User: The target is a lipocalin-like domain-containing protein from Dyadobacter, or possibly one domain of it: MKKTLFILTFLAFVQCRESRKVDPEPLPEIASIAGKWRVIAYSRASGDSLITDTVTTENAAFYVFRYDGVLVNENGYRPCCLPQNYFLNENFFEAKPLKPVESDPACQYVYCGGCPEMTLTTPTADNLLMETCKGTYTSLVREK

The starting design is a 72-residue minibinder: SEKEEAKRVIRKAIEEGDYAFVRIIFKIFGFYDEAEEVLEEALEKMPKDDPNYPDVEKVLEEVRKAKAEAQQ

How does it sit on the target?

Advisor: Its second helix lies across the target's strands, with binder Phe21, Ile24, Ile25, Ile28 and Phe29 facing a surface that includes target Ile40, Leu50, Pro123, Leu129 and Tyr137. The first helix runs past the target loops carrying Glu90 and Thr124, and binder Lys58, on the fourth helix, pairs with target Asp48. All structures and binding outcomes here are computer predictions, not laboratory measurements.

User: What happens when binder glutamate 5 goes to glutamine?

Advisor: Predicted affinity increases. On the first helix, the glutamate only grazes target Thr122 and Pro123, whereas glutamine hydrogen bonds to the Thr122 backbone. Its amide can donate a hydrogen bond, which a charged carboxylate cannot, and that probably explains the gain. This design becomes the parent, the base for further swaps.

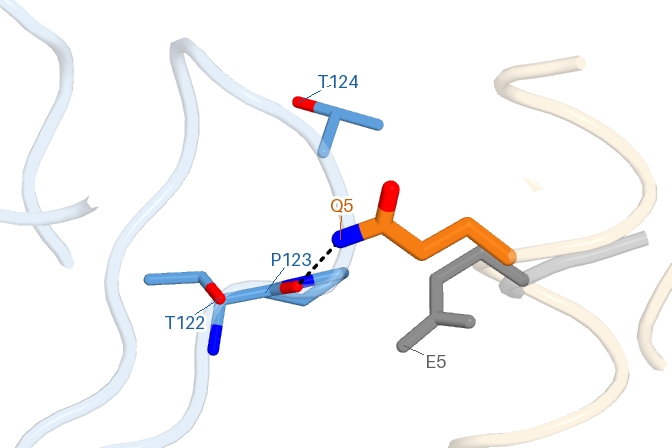
Glutamate 5 to glutamine near target Thr122, Pro123 and Thr124, with the old side chain gray, the new one orange and target residues blue. The close-ups each come from a single predicted structure, whose polar contacts are dashed; the text goes by what most predictions agree on, which may be fewer bonds.

User: And isoleucine 25 to phenylalanine, on the binder's second helix?

Advisor: The swap decreases predicted affinity. Isoleucine rests against target Pro123, and phenylalanine keeps that contact while also reaching Leu129. Extra contact need not mean a better fit, and the rigid ring may be too bulky here. The parent keeps Ile25.

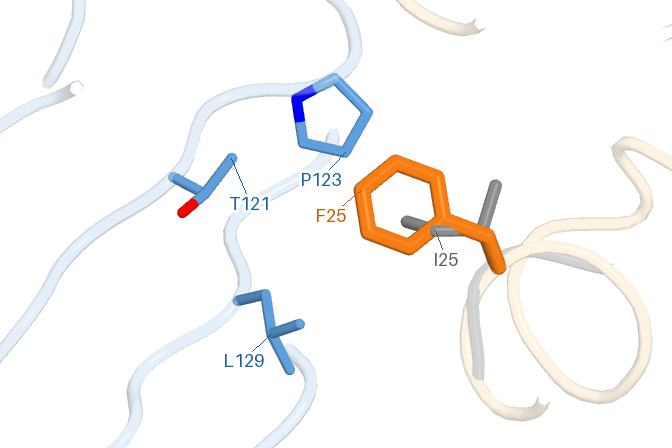
Isoleucine 25 to phenylalanine, beside target Thr121, Pro123 and Leu129.

User: What about binder phenylalanine 29 to aspartate?

Advisor: Predicted affinity decreases sharply. The ring, on the second helix, lies against target Asn127 and Ser139. With aspartate the binder cannot be placed reliably, so its new contacts are unknown. A short, charged side chain is probably a poor substitute for a broad ring covering the strands. Phe29 stays.

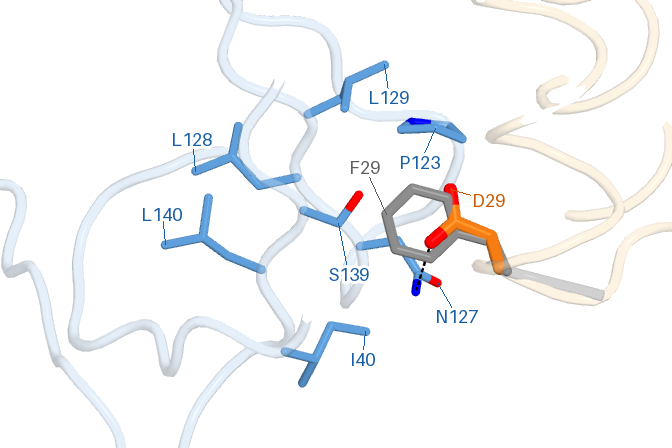
Phenylalanine 29 to aspartate, with target residues including Asn127, Leu129 and Ser139.

User: How does the binder fare with glutamine 5 to phenylalanine?

Advisor: There is a large decrease in predicted affinity. The ring settles against target Thr122 and Pro123 but cannot make glutamine's hydrogen bond. This stretch of target backbone seems to prefer a polar partner to hydrophobic bulk, and the parent retains Gln5.

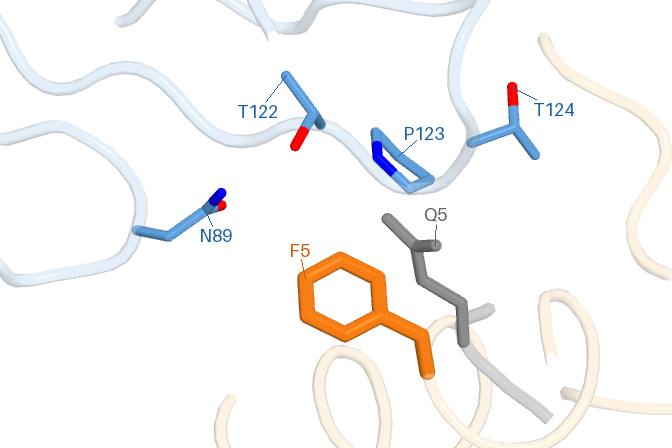
Glutamine 5 to phenylalanine, near target Asn89, Thr122, Pro123 and Thr124.

User: What does binder phenylalanine 21 to tyrosine do?

Advisor: It decreases predicted affinity, so Phe21 remains. Both rings touch target Thr121 and Leu129 from the second helix, and tyrosine adds a hydrogen bond to Thr121. However, neighbouring contacts shift: binder Val9 moves from target Thr121 to Pro123, and binder Asp18 loses its hydrogen bond to target Tyr137. The hydroxyl may be awkward to accommodate, though the contacts do not settle the cause.

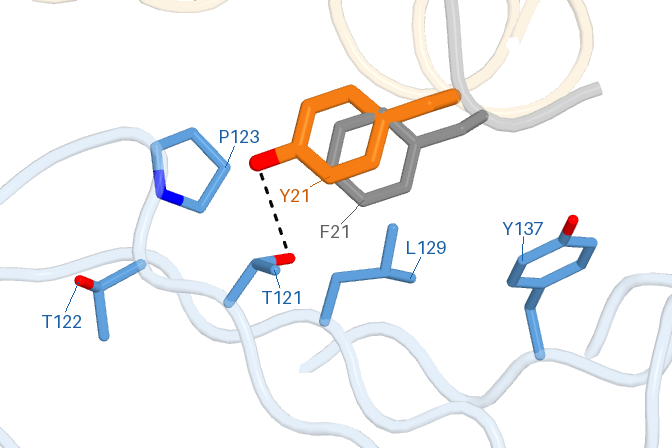
Phenylalanine 21 to tyrosine, with target Thr121, Pro123, Leu129 and Tyr137.

User: And glutamate 16 to arginine, on the binder's first helix?

Advisor: With this swap, predicted affinity increases. The glutamate sits close to target Glu90, putting negative charges together. Arginine makes only slight contact with Glu90, so the benefit likely comes from relieving repulsion rather than from a firm salt bridge. Arg16 joins Gln5 in the parent.

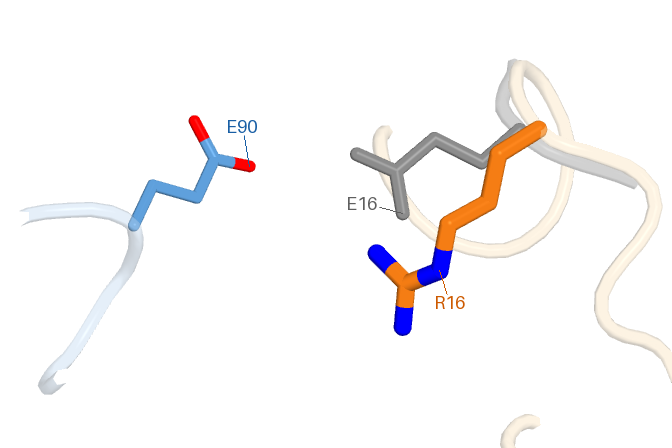
Glutamate 16 to arginine, next to target Glu90.

User: Binder Asp18 is also near a negative charge. What about aspartate 18 to asparagine?

Advisor: Predicted affinity decreases. This loop residue hydrogen bonds to target Tyr137 while lying near target Glu131, and asparagine keeps the bond without the repulsion. At target Glu90, binder Arg16 gains a salt bridge while binder Lys12 loses its packing. These changes do not clearly explain the decrease, but removing a like charge evidently need not help. Asp18 is kept.

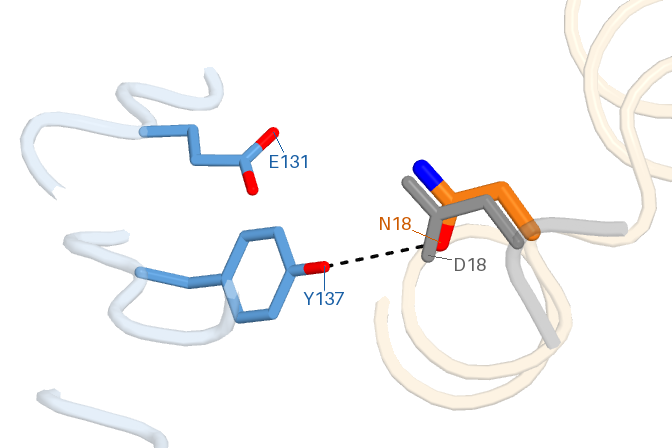
Aspartate 18 to asparagine, beside target Glu131 and Tyr137.

User: What comes of binder glutamate 2 to aspartate?

Advisor: Predicted affinity is essentially unchanged. Either acid, at the start of the first helix, leans on target Thr124, so the exact length appears to matter little. The parent stays as it is.

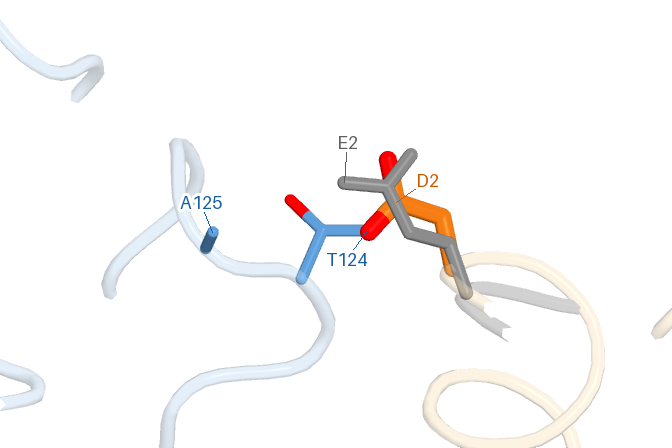
Glutamate 2 to aspartate, near target Thr124 and Ala125.

User: What does isoleucine 25 to phenylalanine do now that the parent has Arg16?

Advisor: Predicted affinity decreases again, this time steeply. The ring once more adds target Leu129 to the Pro123 contact, and binder Phe29 now touches Pro123 too. Losses in both backgrounds support the idea that the ring crowds this spot. Ile25 is retained.

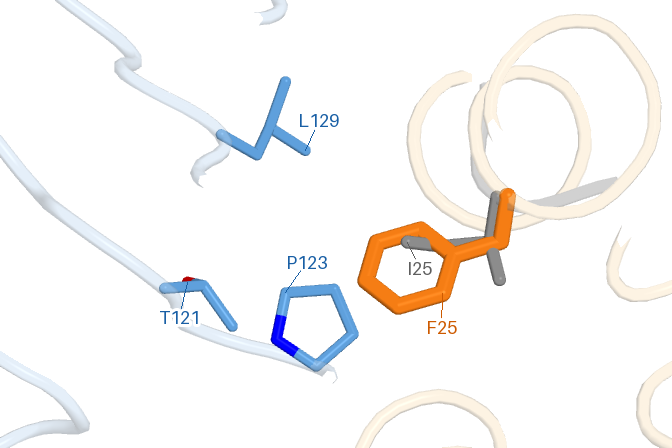
Isoleucine 25 to phenylalanine, with target Thr121, Pro123 and Leu129.

User: How about binder arginine 23 to phenylalanine?

Advisor: That brings a large decrease in predicted affinity. From the second helix, arginine lies along target Leu50 and hydrogen bonds to the backbone of target Asp48. Phenylalanine loses the bond and only brushes Leu50. The site probably needs arginine's combination of a long, flexible stem and a polar tip, and the parent keeps it.

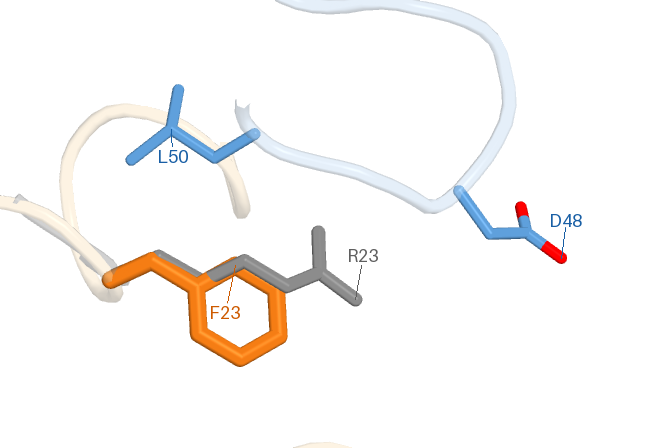
Arginine 23 to phenylalanine, beside target Asp48 and Leu50.

User: And next to it, isoleucine 24 to glutamate?

Advisor: Predicted affinity decreases greatly. Isoleucine nestles among target Ser43, Leu50, Leu129 and Tyr137. Glutamate still touches the leucines and tyrosine and forms hydrogen bonds with target Ser43 and Ser139, while binder Arg23 slips off Leu50. The new bonds probably cannot repay the cost of burying a charge among hydrophobic side chains. Ile24 stays.

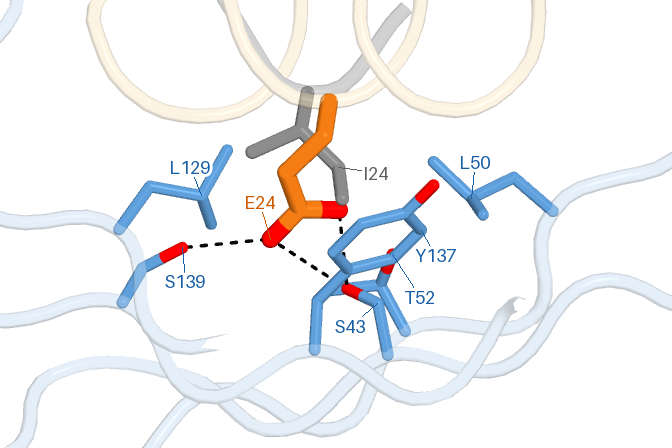
Isoleucine 24 to glutamate, among target Ser43, Leu50, Leu129, Tyr137 and Ser139.

User: What is the effect of binder phenylalanine 31 to leucine?

Advisor: It increases predicted affinity. In the loop after the second helix, leucine touches target Thr124 just as the ring does. Elsewhere, binder Glu2 gains a hydrogen bond to the backbone of target Ala125, and binder Phe29 reaches target Pro123. The smaller hydrophobic side chain may let the binder settle better against this target loop. Leu31 is carried into the parent.

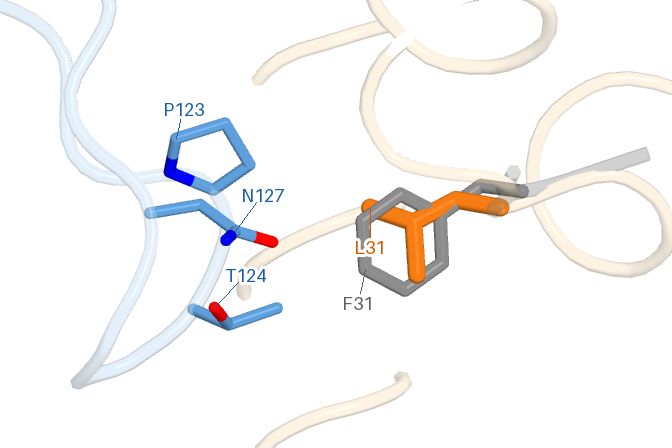
Phenylalanine 31 to leucine, near target Pro123, Thr124 and Asn127.

User: What about binder phenylalanine 21 to isoleucine?

Advisor: Predicted affinity holds about steady. In this parent the ring touches target Thr121, Leu129 and Tyr137, and isoleucine gives up Thr121. Binder Asp18 also loses its hydrogen bond to Tyr137, so that loss alone is unlikely to explain the earlier tyrosine result. The ring seems dispensable, but with no gain the parent keeps it.

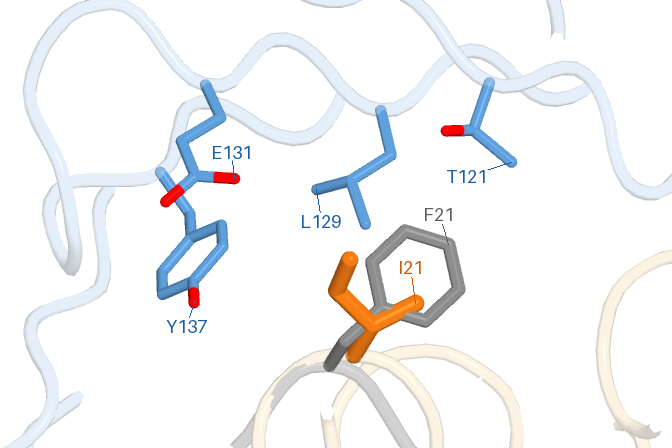
Phenylalanine 21 to isoleucine, with target Thr121, Leu129, Glu131 and Tyr137.

User: And binder glutamate 2 to histidine?

Advisor: There is no real change in predicted affinity. Histidine gives up the contact with target Thr124 and the hydrogen bond to Ala125, and just skims Pro123. That bond therefore looks minor, and is probably not the main reason Leu31 helps. Glu2 remains.

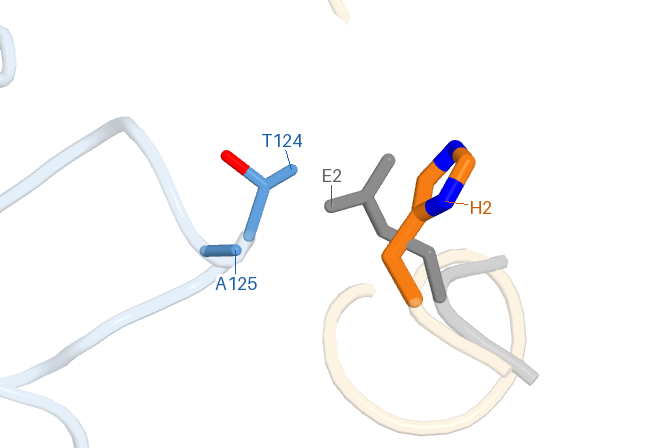
Glutamate 2 to histidine, beside target Thr124 and Ala125.

User: What happens with binder leucine 31 to aspartate?

Advisor: Predicted affinity decreases. Aspartate loses leucine's contact with target Thr124 and only lightly meets Pro123. Being smaller than phenylalanine is apparently not enough, as the position also seems to need a nonpolar surface. The parent holds on to Leu31.

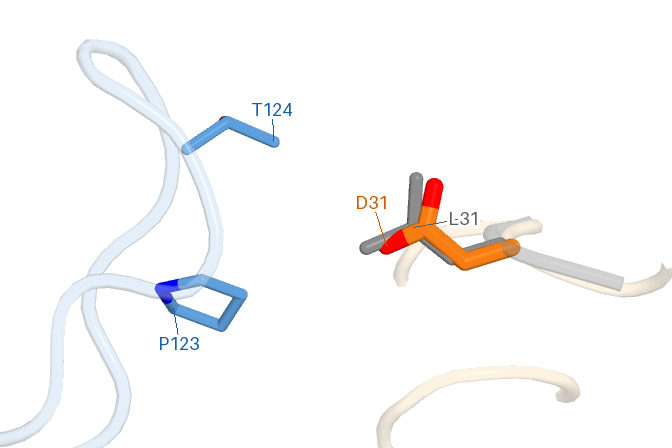
Leucine 31 to aspartate, near target Pro123 and Thr124.

User: How does binder isoleucine 24 to leucine turn out?

Advisor: This swap decreases predicted affinity, though less than glutamate does. Leucine still meets target Leu50, Leu129 and Tyr137 but misses Ser43, and binder Arg23 again loses contact with Leu50. The isomers differ only in branching, which suggests that shape matters here as well as hydrophobicity. Ile24 is kept.

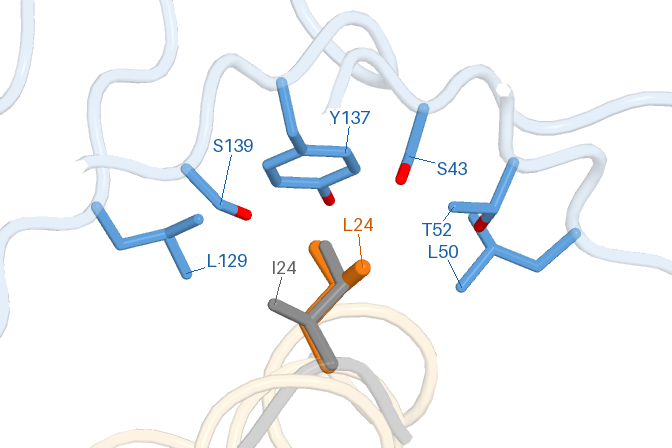
Isoleucine 24 to leucine, among target Ser43, Leu50, Leu129 and Tyr137.

User: And binder alanine 20 to serine?

Advisor: Predicted affinity stays about level. Both small side chains sit against target Tyr137 from the second helix, and the hydroxyl seems to be tolerated without adding anything. Ala20 stays in the parent.

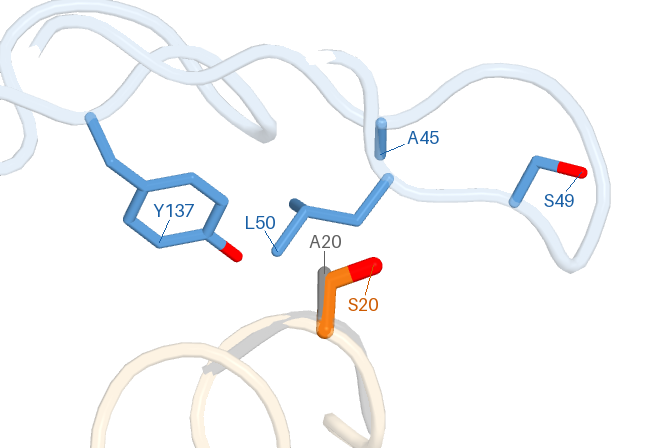
Alanine 20 to serine, with target Ala45, Ser49, Leu50 and Tyr137.

User: What about binder phenylalanine 21 to alanine?

Advisor: Predicted affinity is about the same. Alanine loses target Thr121 and keeps only faint contact with Leu129 and Tyr137. Binder Val9 also leaves Thr121, while binder Arg16 forms a salt bridge with target Glu90. Since both isoleucine and alanine are tolerated, the ring's packing seems to contribute little, and tyrosine's penalty may come from its extra size or polarity. The parent is unchanged.

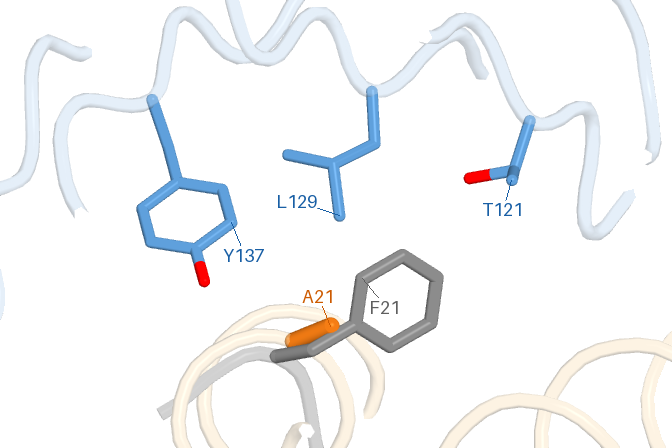
Phenylalanine 21 to alanine, beside target Thr121, Leu129 and Tyr137.

User: Which design is best overall?

Advisor: It is the one combining glutamine 5, arginine 16 and leucine 31: SEKEQAKRVIRKAIERGDYAFVRIIFKIFGLYDEAEEVLEEALEKMPKDDPNYPDVEKVLEEVRKAKAEAQQ

Its predicted affinity is far higher than the starting design's, and its interface is modelled with confidence.

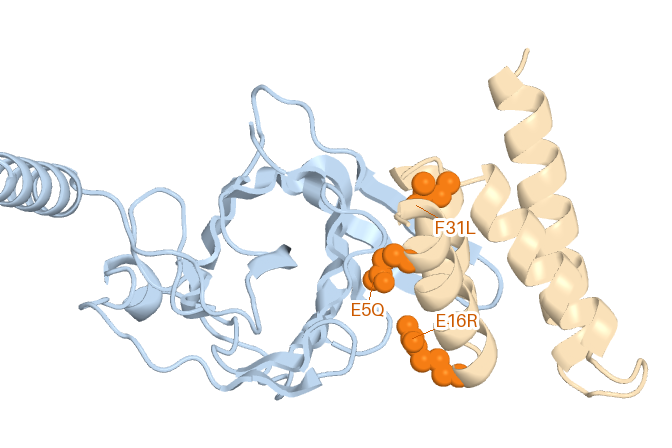
The final complex, with the target pale blue, the binder pale orange and the side chains that differ from the start as orange spheres.

User: So what does this target want from a binder?

Advisor: The predictions favor a well-fitted hydrophobic face on the binder's second helix: isoleucine at 24 between target Leu50, Leu129 and Tyr137, isoleucine at 25 against target Pro123, and phenylalanine at 29 over target Asn127 and Ser139. Beside these, leucine at 31 suits target Thr124. Binder Ile28 also contacts the strands, but no trial tests it.

Around that face, they favor side chains that can donate hydrogen bonds to the target's backbone, with glutamine at 5 for Thr122 and arginine at 23 for Asp48. Arginine does better than glutamate at 16, near target Glu90, while aspartate does better than asparagine at 18. Binder positions 2 and 20 tolerate the swaps tried, and 21 accepts smaller nonpolar residues.

The swaps to avoid, on these predictions, are acids at 24, 29 or 31, phenylalanine at 5, 23 or 25, tyrosine at 21 and even leucine at 24. An added contact or hydrogen bond appears to help only when the side chain's shape and charge also suit its surroundings.